Mutating a minibinder against hypoxanthine phosphoribosyltransferase

The target is hypoxanthine phosphoribosyltransferase from Clostridia.

Target sequence: MNPAKTPRVLFSAETLQERINQIGRQISRDYAGLELIMVSVLKGSLYFMADLTRAIDLPVQLDFMTIGTFAHTTSRTGIVRITKDLDLDITNRHVLVIEDIIRTGLTTGYLVQNLETRKPASVKVCSLFVNPEQQLINVPIAYTGFVVSYNRLVGYGMDVNEQGRNLPYIVEIDKTENWSWPAGIQNS

Starting binder sequence: MKELLKIFAEEVQDFIELAKKLFKDEKDAEKVLKELEEELEKLLEKIEKKVKDEDLDEDEKEEVEEIIEEAMMFLMSIIIDLYEDAVEKKKKKN

Predicted structure:
Amino acid sequence: MNPAKTPRVLFSAETLQERINQIGRQISRDYAGLELIMVSVLKGSLYFMADLTRAIDLPVQLDFMTIGTFAHTTSRTGIVRITKDLDLDITNRHVLVIEDIIRTGLTTGYLVQNLETRKPASVKVCSLFVNPEQQLINVPIAYTGFVVSYNRLVGYGMDVNEQGRNLPYIVEIDKTENWSWPAGIQNS
Amino acid sequence: MKELLKIFAEEVQDFIELAKKLFKDEKDAEKVLKELEEELEKLLEKIEKKVKDEDLDEDEKEEVEEIIEEAMMFLMSIIIDLYEDAVEKKKKKN
């Protein structure tokens, strides 16, 4: 452990909640009088989804999907498939896709394209973070929390090797450093 | 590395638009799928060569390779989804 090194907090829990409240108010105005279904791919957006829904002042329904990677006979890299689909019927419904971070846009674009085949009334995207430096496809984003250029964020749902998701704030870690739980927060 | 990703982004976007166009305009979905699988392989080979030709450090190279792997998985998944939709529509017409 480097003796002088402490994790650099990039976004405090308070900063995150303030921004989420702003976005929630904007969504409340934009969808006033409408019914809204909020959809997310687990697990990274779990906490953002929970906090955002409670910042929206209108009735919402929630649903989740999971995506898995599989081998395929004609693909050297494999393919992506939905492994748990929505429970709700989104036909003629207003859908808001909730993401923790959009980098390449590939996952989000794939999800939006899939949802559009089900003939919703609308599909829009809300992401807590966007990193435009890694963008491969253009995905229109209706609500953006923060624009970032950081490579490795941990906390508030985002992980390193399935660890750190339950930090209430977000830190940046160096590519070459091992993850360790920050001092002053005990987990066992 | 910024210029490399910009070029790759353009090629990825062009591939997706080509895939959508070919499945919309062609009646033989099996033929279109095979053509797109070949085009995807060519895209991978082209970008892999560009990565070797670039003066990237190890961190940059690892990041680019992860982005390429992600792209190939999603591009393949997209053309398979388009193929399946085309086959489904043909069944409903008959």

All structures are modelled, and every effect described reflects how a prediction rates the interface, not a measurement.

What happens when the starting binder, the first baseline, receives F8A and E84N? The mutant is expected to be a weaker binder. In helix 1, Phe8 rests against the target's Leu136, which alanine hardly reaches. In helix 3, Asn84 loses glutamate's salt bridge to target Arg81. Binder Gln13 also lets go of target Leu136 and Ile137, so several losses could contribute.

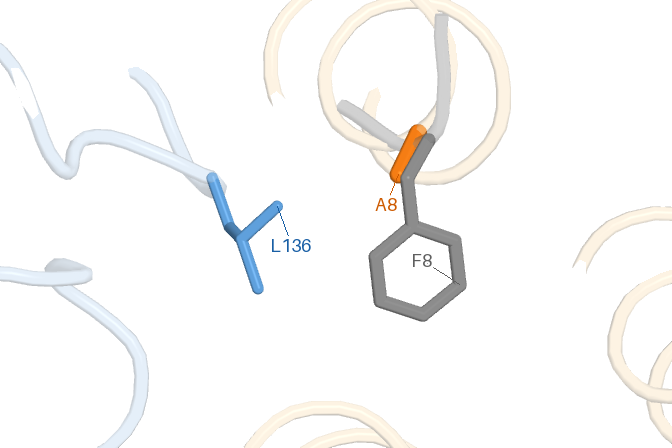
F8A beside target Leu136, with the old side chain gray, the new one orange and target residues blue. In every panel, a dashed line is a polar contact in that particular model; the text counts only contacts that most of the models share.

How do E37S and E70D compare with the baseline? They are predicted to leave binding about the same, and are not kept. Ser37 in helix 2 loses a hydrogen bond to target Thr74. The shorter Asp70 in helix 3 loses one to target Thr104 and only grazes Leu106. New contacts, including binder Ile16 with target Ile137, may compensate.

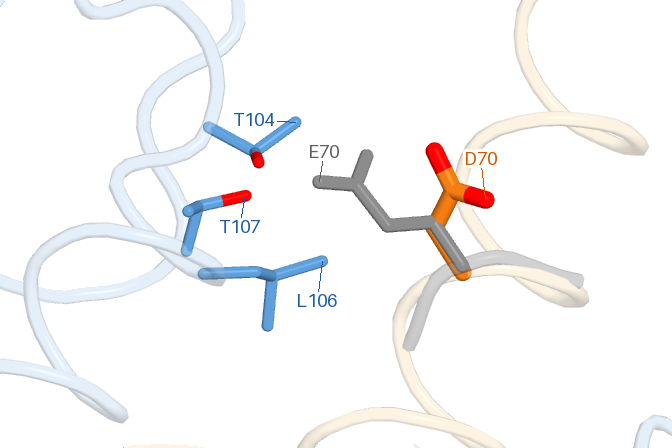
E70D with target Thr104, Leu106 and Thr107.

What follows from L44K, E70Q and I80V? Together they are expected to reduce affinity. Leu44 in helix 2 lies against target Arg76, whereas lysine finds no lasting partner, perhaps because the charges repel. Binder Glu41 loses its salt bridge to that arginine too. Gln70 keeps target Leu106 but loses Thr104, and the smaller Val80 in helix 3 only brushes target His72 and Arg81.

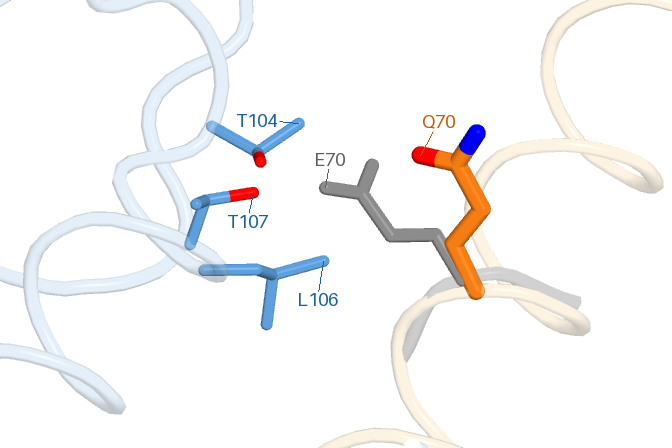
E70Q with target Thr104, Leu106 and Thr107.

How does a mutant with E69N, E70Y and S77V fare? It is predicted to be a much weaker binder. In the baseline, Glu69 touches target Thr77, Glu70 hydrogen-bonds to target Thr104, and Ser77 to the backbone of target Val80. Valine has no hydroxyl for that bond, and tyrosine is far bulkier than glutamate. The mutant cannot be placed reliably on the target, however, so these explanations are tentative.

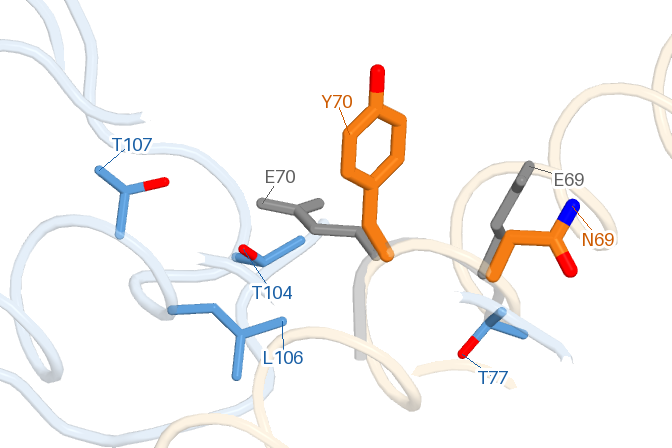
E70Y and E69N, overlaid on the baseline's pose, with target Thr77, Thr104, Leu106 and Thr107.

What is the effect of F8L with E84A? Affinity is expected to stay about level, and the baseline stands. Leu8 preserves the hydrophobic contact with target Leu136, while Ala84 gives up the salt bridge to target Arg81. That bridge therefore seems dispensable, which suggests that the first mutant suffers more from shrinking Phe8.

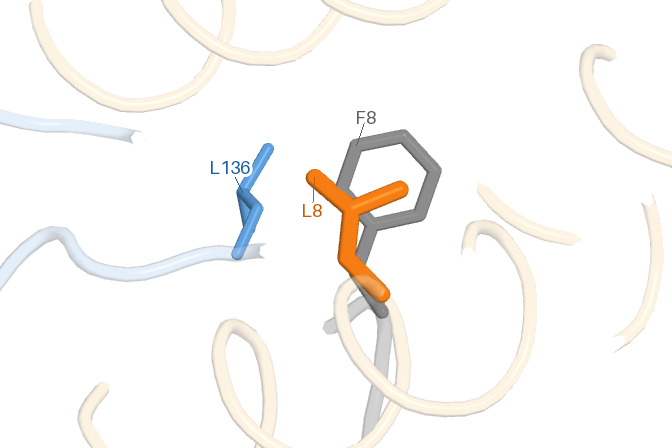
F8L beside target Leu136.

Where do E37K, M72E and F74Y leave the design? Predicted binding is essentially unchanged, so none is adopted. In helix 3, Tyr74 keeps phenylalanine's contacts with target Val80, Leu106, Thr107 and Tyr110, and adds a hydrogen bond to Thr107. Glu72 trades methionine's contact with target Thr77 for a salt bridge to target Arg76, but binder Glu41 loses its own. Lys37 touches target Thr74 without a hydrogen bond. Gains and losses may cancel.

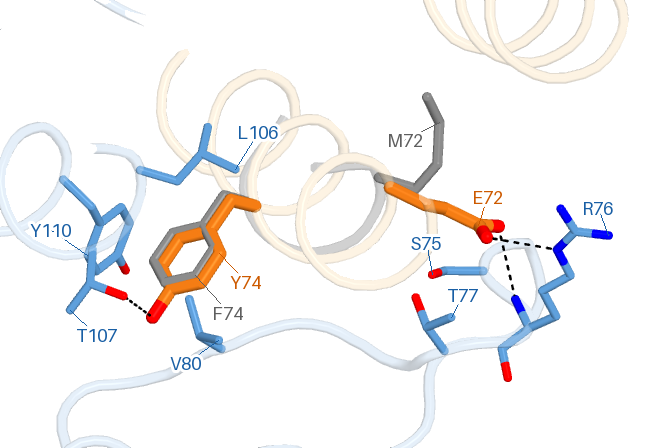
F74Y and M72E with target Ser75, Arg76, Thr77, Val80, Leu106, Thr107 and Tyr110.

What do L5N and E41L do? The pair is predicted to impair binding. Asn5 in helix 1, like the leucine before it, only skims the target loop around Glu133. Leu41 in helix 2 touches target Thr74 but cannot form glutamate's salt bridge to Arg76. Losing that bridge was tolerated in the previous mutant, so it may not be the whole explanation.

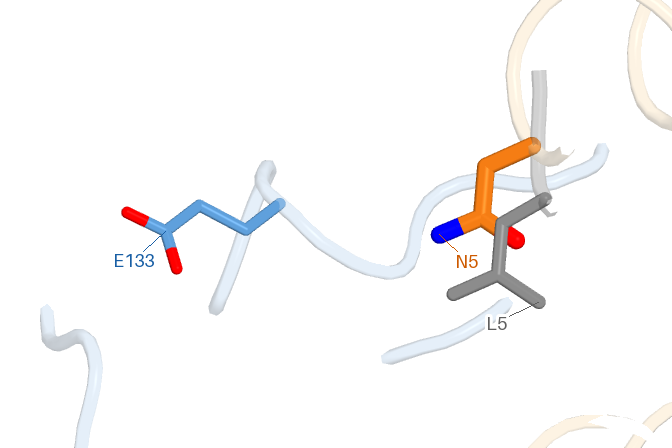
L5N near target Glu133.

What comes of combining L5I and F74Y? This mutant is expected to be a stronger binder and becomes the baseline. Ile5 settles against target Gln134, where leucine made only glancing contact with the loop. Tyr74 again hydrogen-bonds to target Thr107 while keeping its ring contacts, which suits a hydrophobic patch containing a hydroxyl group. Neither mutation is tested alone, so the gain belongs to the pair.

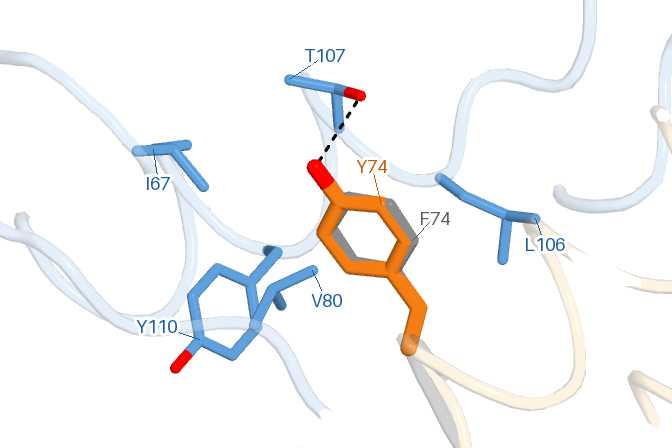
F74Y with target Ile67, Val80, Leu106, Thr107 and Tyr110.

How does this baseline respond to L44V, M76R and S77N? They are expected to reduce affinity sharply. Val44 nearly loses touch with target Arg76. In helix 3, the binder's new Arg76 keeps methionine's contact with target Ile79, reaches His72 and hydrogen-bonds to Ser75, while Asn77 retains the bond to target Val80. Binder Tyr74 loses Val80, though, and Gln13 loses its partners. Larger polar groups may disturb the fit, but the contacts do not fully explain so large a drop.

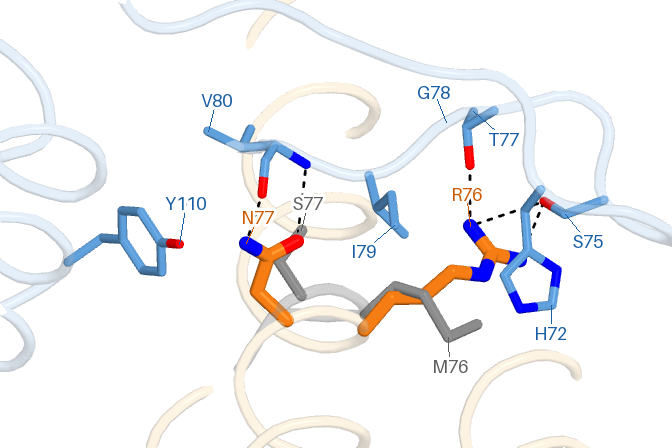
M76R and S77N with target His72, Ser75, Thr77, Gly78, Ile79, Val80 and Tyr110.

What about L44R, E63I and S77T? These mutations are predicted to improve binding, and all carry forward into a new baseline. Arg44 exchanges leucine's contact with target Arg76 for a hydrogen bond to target Thr77. In helix 3, Ile63 meets target Asn151 where glutamate only grazed Lys175, and neighboring Glu62 gains a salt bridge to target Arg152. The binder's Thr77 keeps serine's hydrogen bond to target Val80, and its extra methyl group plausibly supplies the added packing there. Their separate contributions are unknown.

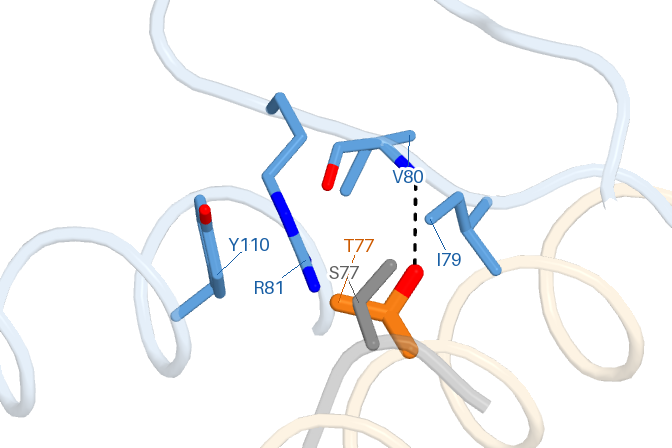
S77T with target Ile79, Val80, Arg81 and Tyr110.

What results from F8Y, Q13L and I80Q? A weaker binder is expected. Tyr8 still covers target Leu136, and Gln80 replaces isoleucine's packing against target His72 with a hydrogen bond. Leu13 in helix 1 cannot make glutamine's hydrogen bond to the backbone of target Leu136, and scarcely touches Ile137. This is the clearest loss, although it is not isolated.

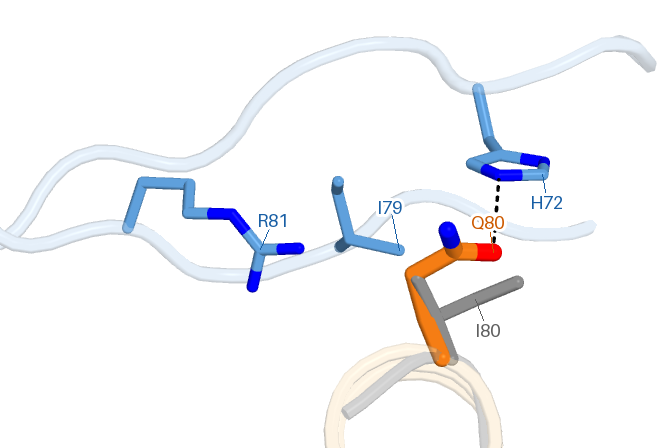
I80Q with target His72, Ile79 and Arg81.

How do K20R, E41D and K90Q affect the design? Little change in affinity is expected, and the baseline remains. These positions, in helices 1, 2 and 3 respectively, have no lasting target partner in this baseline. Afterwards, Arg20 merely brushes target Gln113.

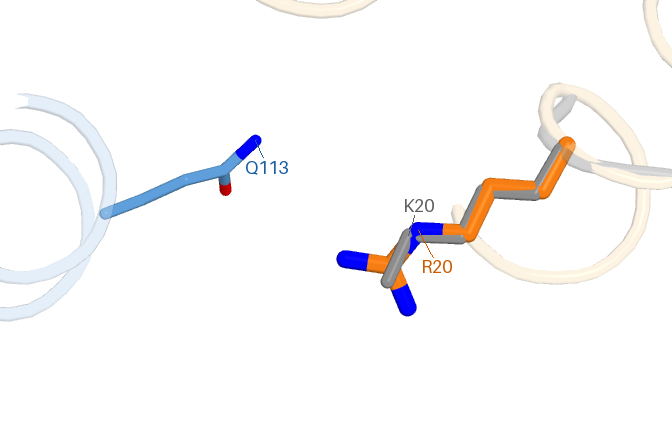
K20R near target Gln113.

What happens with I5N, E37Q and T77M? The combination is predicted to impair binding. Met77 touches target Ile67, Val80 and Tyr110 but gives up the hydrogen bond to Val80. Asn5 swaps contact with target Gln134 for Leu136 and a bond to the Glu133 backbone, while binder Lys2 loses its salt bridge to Glu133. Gln37 shifts its hydrogen bond from target Thr74 to His72. The new contacts apparently fail to offset the losses.

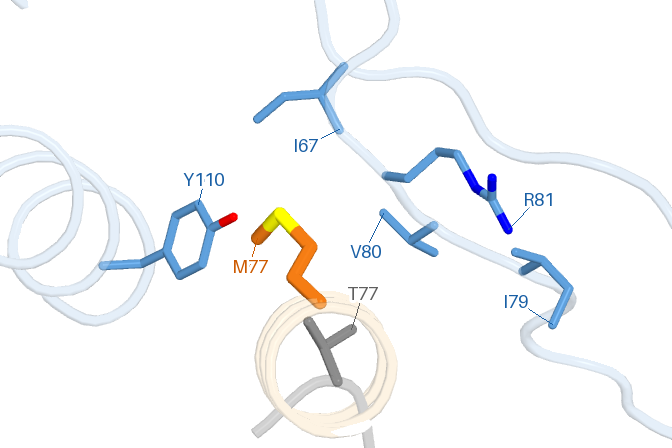
T77M with target Ile67, Ile79, Val80, Arg81 and Tyr110.

How does K20R paired with I80V fare? Binding is predicted to hold roughly steady, and neither is kept. Arg20 again only grazes target Gln113, and Val80 loosens isoleucine's contact with target His72. This tolerance hints that L44K or E70Q mattered more when I80V appeared earlier, albeit on a different baseline.

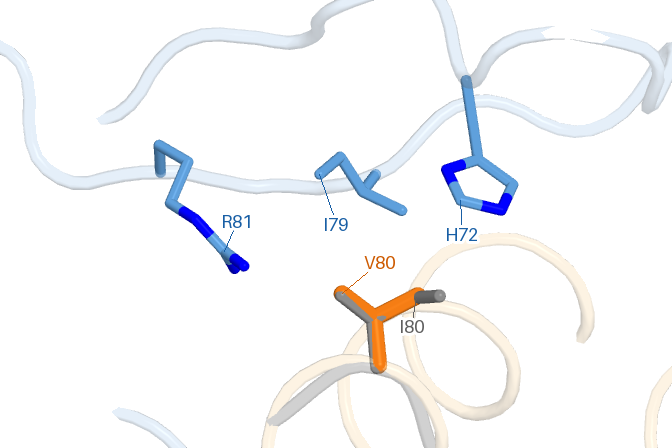
I80V with target His72, Ile79 and Arg81.

What do I5S, F8A and I67L bring? They are expected to reduce affinity. Ser5 leaves target Gln134 for Gln135 and hydrogen-bonds to the Glu133 backbone, as binder Glu3 comes close to that like-charged residue. Ala8 hardly reaches target Leu136. Leu67 in helix 3 keeps target Thr104 and Gln134 but trades Leu136 for Arg103. Stripping hydrophobic cover from Leu136 is a plausible cause.

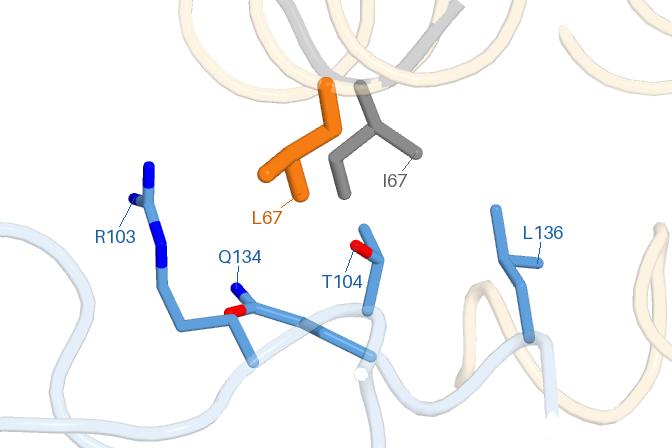
I67L with target Arg103, Thr104, Gln134 and Leu136.

The best design overall carries L5I, L44R, E63I, F74Y and S77T. It has a confidently modelled interface and is expected to be a stronger binder than the start.

Final binder sequence: MKELIKIFAEEVQDFIELAKKLFKDEKDAEKVLKELEEELEKLREKIEKKVKDEDLDEDEKEIVEEIIEEAMMYLMTIIIDLYEDAVEKKKKKN

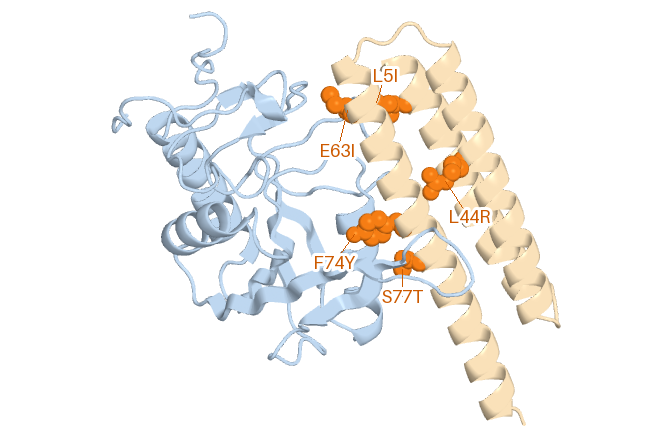
The final complex, with the target pale blue, the binder pale orange and side chains that differ from the start as orange spheres.

The predictions favor a binder whose helix 3 carries most of the interface. That means an aromatic ring at position 74 against target Val80, Leu106, Thr107 and Tyr110, with methionines at 73 and 76 beside target Ile79. Position 77 appears to suit a small hydroxyl side chain that bonds to the target's Val80 backbone. Position 70 accepts glutamate or aspartate near target Leu106.

Around the target's Gln134 to Ile137 loop, the predictions favor hydrophobic side chains at binder positions 5, 8 and 67, with Gln13 bonding to the backbone. Binder Arg44, Ile63 and acidic residues facing target Arg152 accompany the best result, while positions 20, 84 and 90 look tolerant. Judging from combined mutations, the choices to avoid are alanine at 8, small polar residues at 5, leucine at 13, glutamine or tyrosine at 70, arginine at 76, and valine, asparagine or methionine at 77.